# Side-chain replacements in a minibinder for SixA

The target was the phosphohistidine phosphatase SixA from Verrucomicrobiota.

Target sequence: MELLILRHGKAEDHGHPGGDGERALVEKGYKQARRAGELAKAADLLPDLVLTSPLVRARQTAETFCEAAGISAPVIQPWIACGMRADTAINELRAFDRFRRILLVGHEPDLSGLIEFLLGASGGAVDVKKGALACLDVSPSGRRGRLLFLIPPKMVE

Starting binder: MSEETKAALRAFGARMRKQFPDIVLAPEGQPSEPEFKNYNGGFIIIPKEDVAASLPEIERVLAENGLEYKRRPVNDYEQFLLRPVGAQ

Predicted complex (target, then binder):
């Protein structure tokens, strides 16, 4: 399975009156999500399914990605919320192992932790910028992978 | 959704994969669109070309387990979003 990973785009500053989960994308964040969707479409790397964190900034990123890519809207998966552990993500992704390509939209440091786990890398080896798109070729076991690319948004601005 | 219902859906999925190898069952999740906000009891995804052949069995098993569904397209797939009958 190919696993696409997208970190949510730039969001409002901390201290949102409704709580951290209500922090929304700013215009730069929407542009980052649109460019990621356009990149995936242009590269013929469209996901069969998009899974997103329930946090507002992640949902907005995933929705904007899907619109730009011309694909169906995302599915919310509560386990992708902030604090996602790599072992939890690997176990939950087993339900989707029939898909050729899945996009996961989430948060740091959770996403770099998942990538590092799949690569067998030490902590701190991977830096996922807001709006960055990564792709891994994940083994049939779902516990190992190869990093095919990690593209920060400024490479496609 | 109860553990008994989840177990029944897993057995159904395993059985259906013999004829429909690309069927997916997930225990939770819902689309972001507001029209599906009450359909968070899991879902089935199957390739669009397999819907006509699989639908009678899908509907029978869901009814046997007290589940109702809404459909939405997901790219080349059809998603069956689940909830208990009469849930709000």
């Amino acid at each position: 399975m190919e696993l696409l990973i997208l970190r949510h785009g730039k969001a409002e500053d901390h201290g949102h009156p409704g709580g951290d989960g209500e922090r929304a994308l700013v215009e730069k964040g929407y542009k980052q999500a649109r460019r990621a969707g356009e990149l995936a479409k242009a590269a013929d790397l469209l996901p069969d399914l998009v899974l997103t964190s329930p946090l507002v900034r992640a949902r907005q990123t995933a929705e904007t990605f899907c619109e730009a890519a011309g694909i169906s809207a995302p599915v919310i998966q509560p386990w992708i919320a902030c604090g996602m552990r790599a072992d939890t993500a690997i176990n939950e992704l087993r339900a989707f192992d029939r898909f050729r390509r899945i996009l996961l939209v989430g948060h740091e440091p959770d996403l770099s932790g998942l990538i590092e786990f799949l690569l067998g890398a030490s902590g701190g080896a991977v830096d996922v910028k807001k709006g960055a798109l990564a792709c891994l070729d994940v083994s049939p076991s779902g516990r190992r992978g190869r990093l095919l690319f990690l593209i920060p948004p400024k490479m496609v601005e | 959704m109860s553990e008994e219902t989840k177990a029944a859906l897993r057995a159904f999925g395993a059985r259906m994969r013999k004829q429909f190898p690309d069927i997916v069952l997930a225990p939770e999740g819902q689309p972001s669109e507001p029209e599906f906000k009450n359909y968070n009891g899991g879902f089935i995804i199957i390739p669009k070309e397999d819907v006509a052949a699989s639908l009678p069995e899908i509907e029978r098993v869901l009814a046997e387990n007290g589940l109702e569904y809404k459909r939405r397209p997901v790219n080349d797939y059809e998603q069956f979003l689940l909830r208990p009958v009469g849930a709000q």

All structures and changes in binding described here were computed, and none was checked by experiment.

## The binder's sheet and adjoining loops

The first variant was Q30->M/Y77->M. Binder loop residue Q30 had shared a backbone hydrogen bond with target I76, while Y77, on the fourth strand, lay against target D48 and F99. The variant ranked worse than its parent, the starting design. M30 kept the bond and added packing, but M77 lost target D48, so methionine may have covered that patch less well than a broad ring.

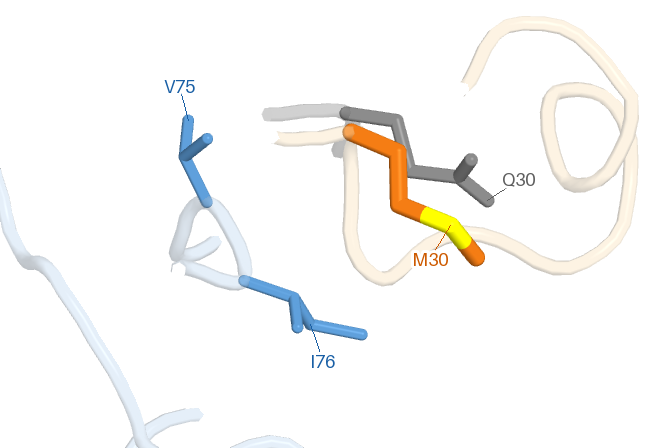
Q30->M beside target V75 and I76, with the old side chain gray, the new one orange and target residues blue. The close-ups each come from a single predicted structure, whose polar contacts are dashed; a bond that most other predictions lack is treated as absent in the text.

F43->I changed a second-strand residue that rested on target V75 and F96. It was predicted to bind more tightly and became the parent. I43 kept only the V75 contact, but binder R17 gained a salt bridge to target D97 and a hydrogen bond to the target A95 backbone. The benefit may therefore have been indirect.

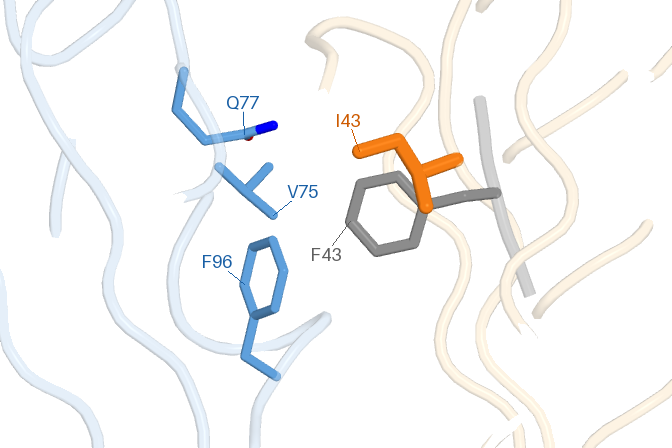
F43->I with target V75, Q77 and F96.

On the third strand, V74->L lengthened a side chain that only grazed target S72. This variant scored below the parent. Leucine reached target L49 and F99, but binder E28 and S32 each lost a backbone hydrogen bond, perhaps outweighing the new hydrophobic contact.

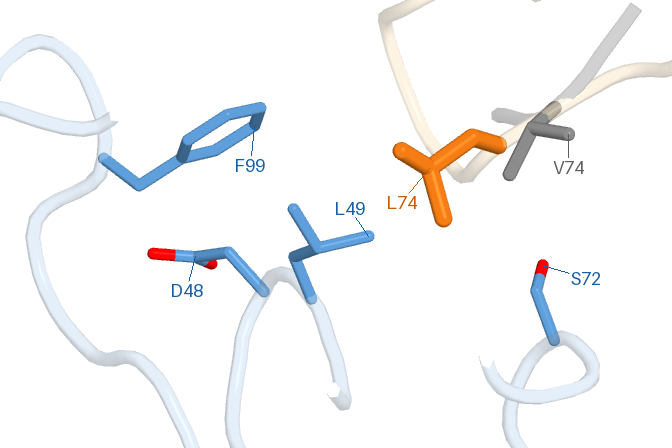
V74->L with target D48, L49, S72 and F99.

L25->V/V74->L combined that replacement with one on the first strand, where L25 brushed target A95. By the model, it was far less likely to bind. V25 stayed peripheral and L74 met target L49 and S72. Comparison with V74->L alone suggests that valine added a cost here, though its own contacts did not show why.

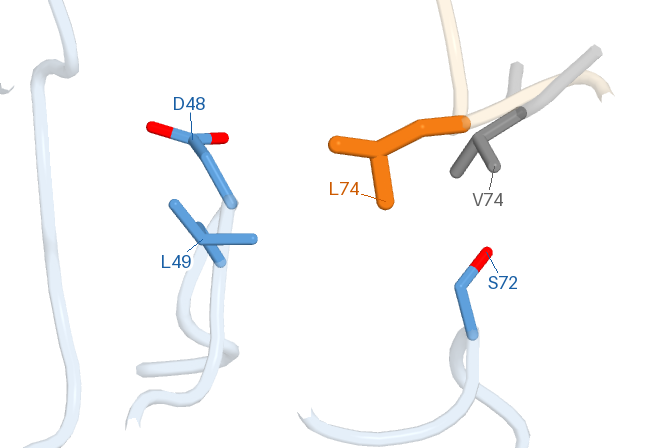
V74->L with target D48, L49 and S72.

## The binder loop along target residues 73 to 78

R10->E/Q30->Y/S32->A altered three polar residues. Helical R10 had formed a salt bridge with target E92, Q30 lay along target I76, and S32 hydrogen-bonded to target E63. The combination was predicted to destabilize the complex. Y30 and A32 kept their backbone bonds, but alanine had no hydroxyl for target E63, and E10 put a negative charge near target E92. Either change could have contributed.

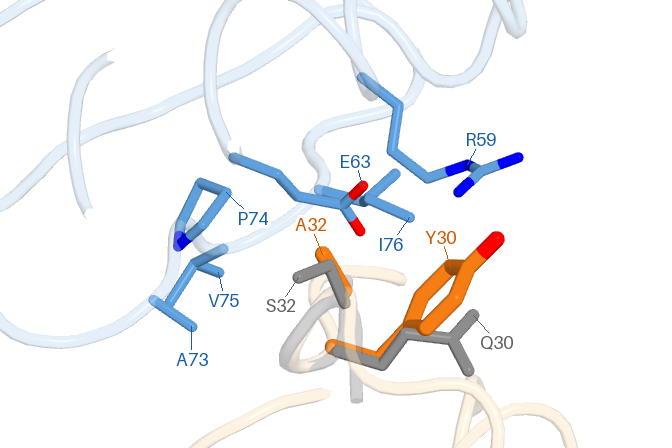
S32->A and Q30->Y near target R59, E63, P74 and I76.

In E28->K/S32->V/I45->L, the old residues had touched target Q77 and P78 (from E28), the patch around E63 (from S32) and F99 (from second-strand I45). The variant ranked far worse. It could not be placed reliably on the target, so the charge reversal, lost hydroxyl and altered branching all remained possible causes.

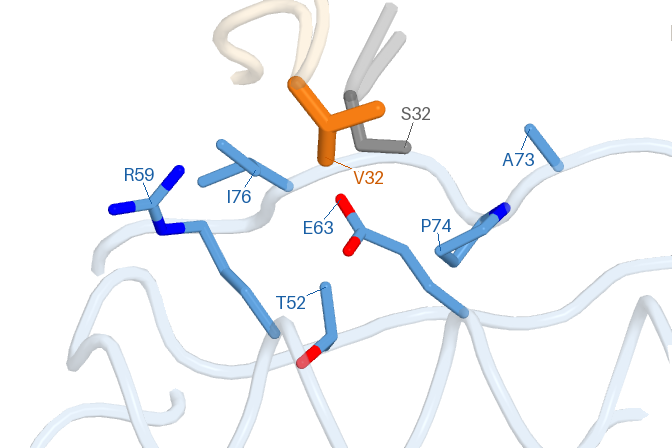
S32->V with target R59, E63, P74 and I76.

Next came L25->V/Q30->Y/P31->A. Besides L25 near target A95 and Q30 on target I76, it replaced a proline that skimmed target P74 and V75. Predicted binding was weaker. Y30 reached target P78, but binder S32 lost its backbone pairing with target P74 and some packing. Proline restricts backbone motion, so its removal may have loosened the loop.

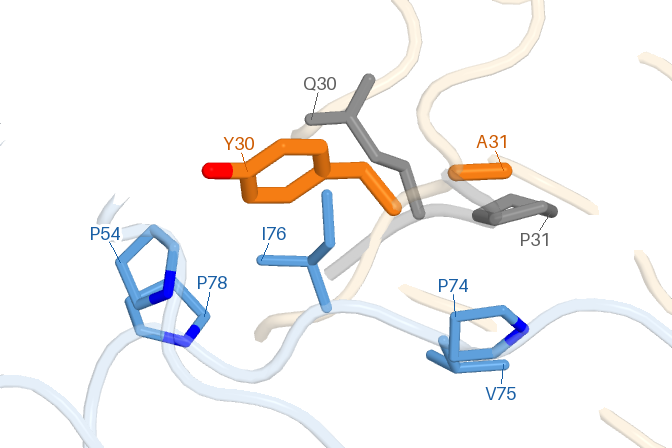
Q30->Y and P31->A with target P74, V75, I76 and P78.

## Around target L49, F96 and F99

E33->V/I45->V replaced a loop residue lying on target A73 and a strand residue lying on target F99. It scored far below the parent, and the model found no dependable arrangement for the complex. Valine may have been too short at position 45, but neither replacement was tried alone.

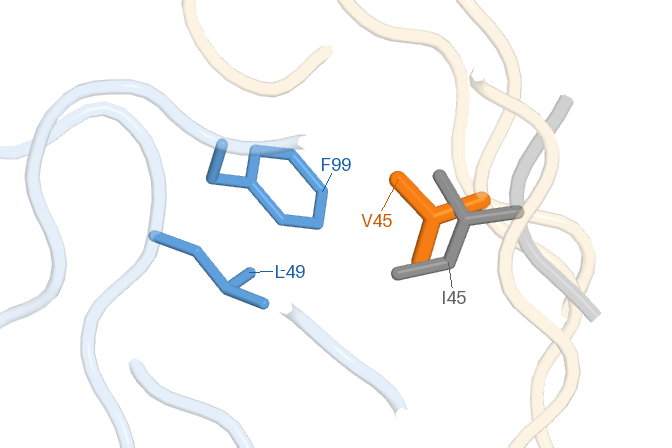
I45->V with target L49 and F99.

I43->A/V74->L shrank the side chain on target V75 and enlarged the one near target S72. The pair was predicted to stabilize the complex and was carried forward. A43 made no lasting contact, L74 met target L49, and binder P27 settled onto target A95 and F96. Since V74->L alone had ranked worse, alanine apparently made the difference, perhaps by letting the binder sit differently.

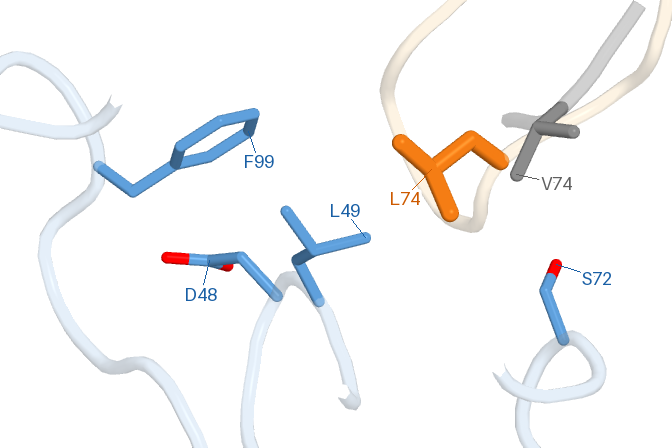
V74->L shown with target D48, L49, S72 and F99.

Before I23->E/V24->R/Q30->I, binder I23 lightly touched target R98, V24 sat against target R98 and F99, and Q30 paired with target I76. The model rated this variant much less likely to bind and gave no trustworthy placement. Arginine at position 24 would bring a positive charge beside target R98, one plausible source of the loss.

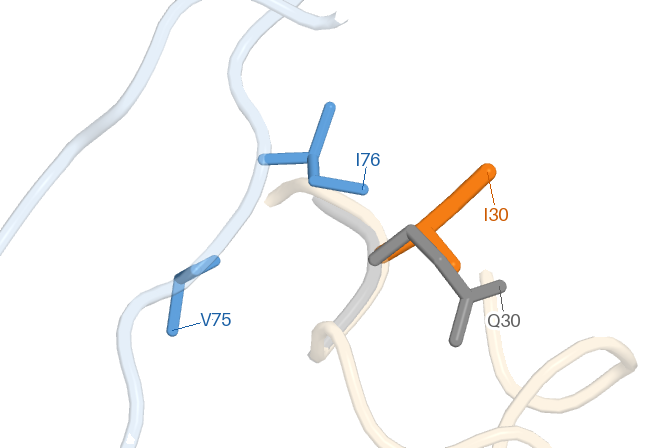
Q30->I with target V75 and I76.

L25->V/L74->I/Y77->R involved three strands, where L25 bordered target A95, L74 touched target L49, and Y77 covered target D48 and F99. It was predicted to bind much more weakly. I74 kept its contact, but R77 retained only target F99 and formed no salt bridge with D48. Binder P27 also left target A95 and F96, so reduced packing may have contributed.

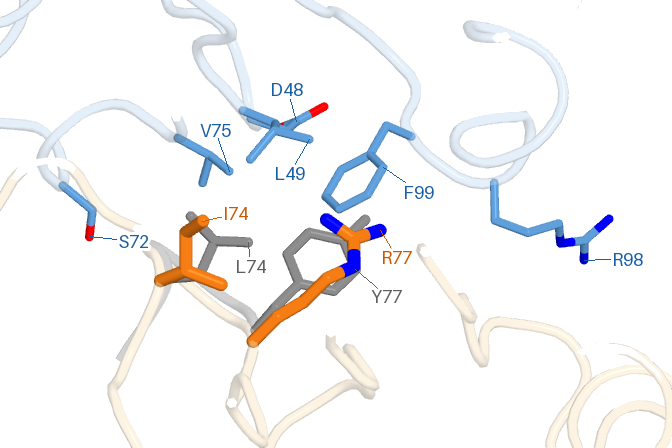
L74->I and Y77->R with target D48, L49, R98 and F99.

## The binder's loop backbones

L25->Q/P27->L/E28->D changed a stretch in which L25 neighbored target A95, P27 rested on target A95 and F96, and the E28 backbone bonded to target Q77. The result ranked far worse than the parent. With no reliable complex to inspect, a change in loop shape was only a possible explanation.

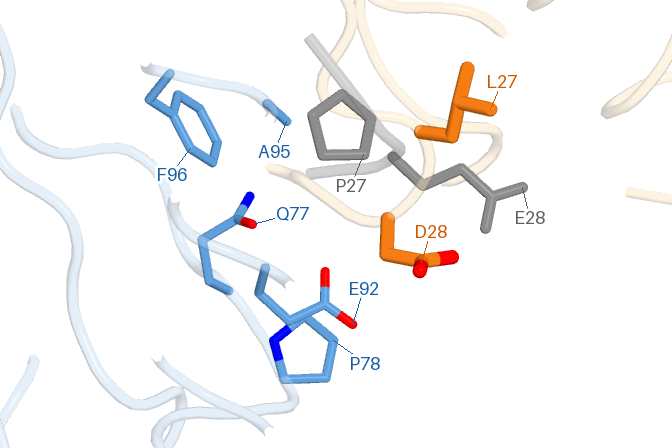
P27->L and E28->D with target Q77, P78, A95 and F96.

D22->Q/P27->M replaced the same proline and an aspartate at the fringe of target R98. Predicted binding was essentially unchanged, and the parent was kept. M27 made no persistent contact, while binder V24 regained target F96, possibly offsetting the loss.

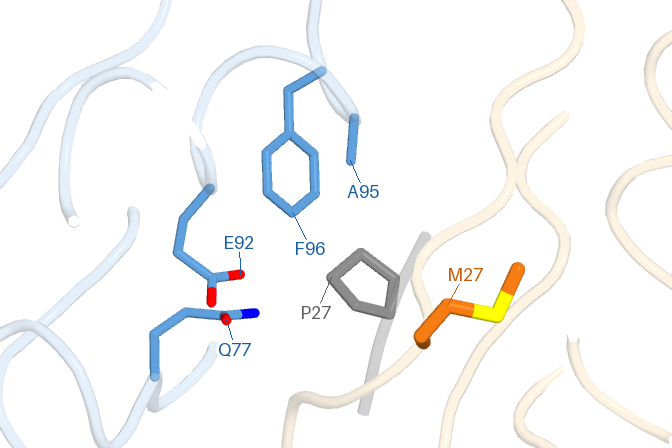
P27->M with target Q77, E92, A95 and F96.

P31->L, on its own, replaced the proline lying loosely beside target P74 and V75. It was predicted to destabilize the complex greatly. Leucine packed against target V75, but neighboring binder S32 lost its hydrogen bonds to target P74 and its packing on target E63. As in the variant containing P31->A, this suggested that proline held S32 in position.

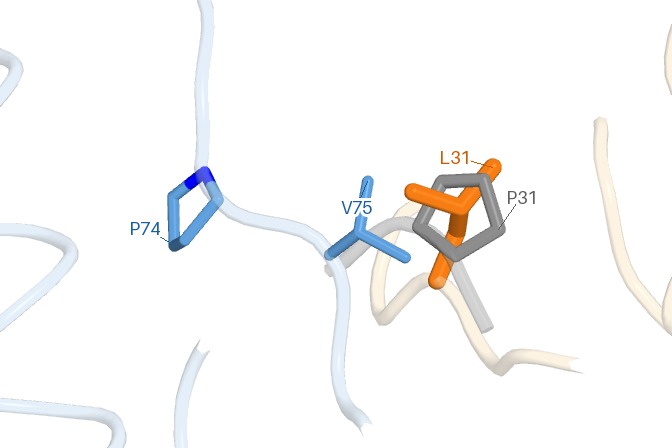
P31->L with target P74 and V75.

Q30->Y was then tried alone, at the residue paired with the target I76 backbone. It scored below the parent. Tyrosine preserved that pairing and its packing, but binder P27 lost target A95 and F96, and binder S32 traded a hydrogen bond for packing. The ring may have shifted the loop without adding a useful contact itself.

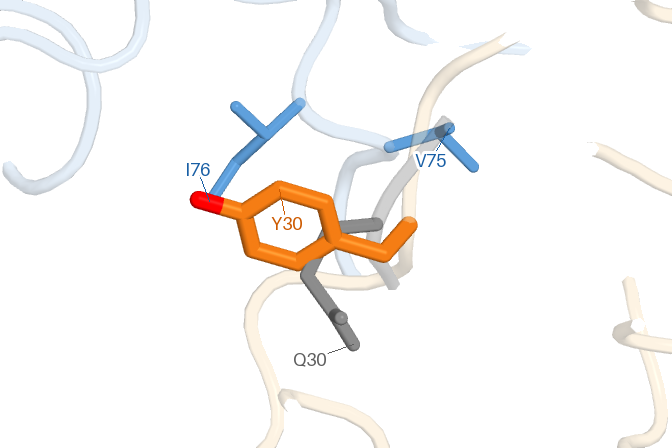
Q30->Y with target V75 and I76.

G29->T/N75->Y affected two loops. G29 had passed close to target V75, I76 and Q77, while N75 hydrogen-bonded to target S72 and the D48 backbone. Modelled binding was far weaker, and the binder's position was uncertain. Tyrosine probably could not reproduce the compact amide's bonds, and threonine may have resisted a bend that glycine allowed.

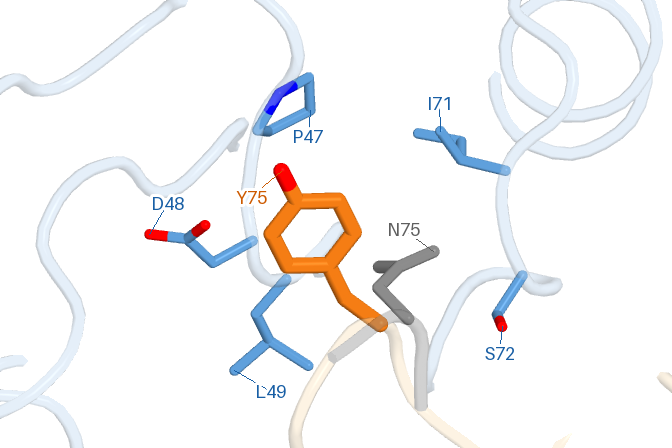
N75->Y with target P47, D48, L49, I71 and S72.

## The binder's sheet opposite target V75 and F96

L25->V/A43->F/L81->A replaced three strand residues: L25 grazed target A95, and neither A43 nor L81 touched the target consistently. This variant ranked better and became the parent. The restored F43 lay against target V75, Q77 and F96, and binder V24 regained target F96 as binder P27 left it. V25 stayed marginal and A81 made no lasting contact. The ring plausibly helped, but replacing it had earlier improved the ranking, so its value probably depended on the accompanying residues.

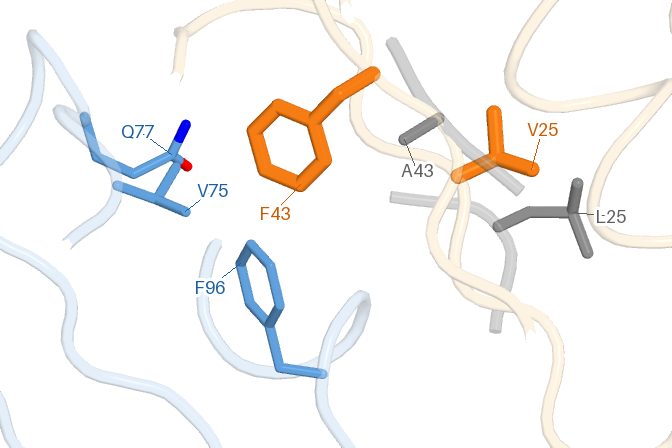
A43->F and L25->V with target V75, Q77 and F96.

## The interface as a whole

That last variant was the best overall and ranked far better than the start, from which it differed by L25->V/V74->L/L81->A.

Final binder: MSEETKAALRAFGARMRKQFPDIVVAPEGQPSEPEFKNYNGGFIIIPKEDVAASLPEIERVLAENGLEYKRRPLNDYEQFALRPVGAQ

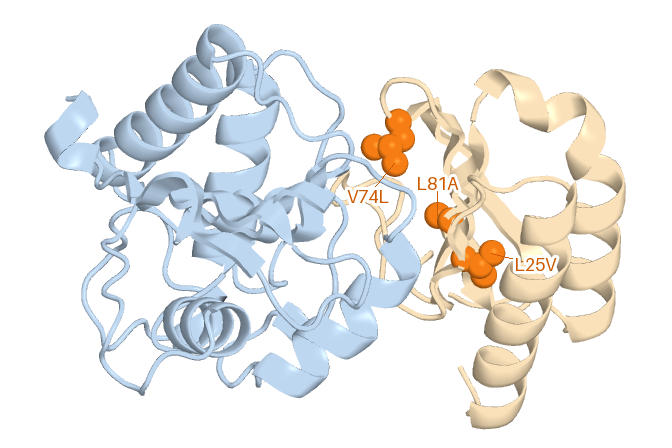
The final complex, with the target pale blue, the binder pale orange and side chains that differ from the start as orange spheres.

The predictions favored a hydrophobic sheet face over target L49, V75, F96 and F99, supplied by binder V24, F43, I45, L74 and the ring of Y77. Positions 43 and 74 were best judged together with the rest of the sheet, since neither larger nor smaller side chains won consistently.

Around that face, they favored backbone pairing from binder Q30 and S32 to target I76 and P74, with proline between them. Small polar side chains suited the edges: the S32 hydroxyl for target E63, and the N75 amide for target D48 and S72. In the final model, binder R17 and D22 added salt bridges to target D97 and R98.

The clearest replacements to avoid were P31->L and Q30->Y, each of which ranked worse alone. Combined replacements also argued, less directly, against like charges near target E92 or R98 at binder positions 10 and 24, and against changing S32, I45, N75 or Y77. Extra packing tended not to improve predicted binding when it cost the loop its backbone hydrogen bonds.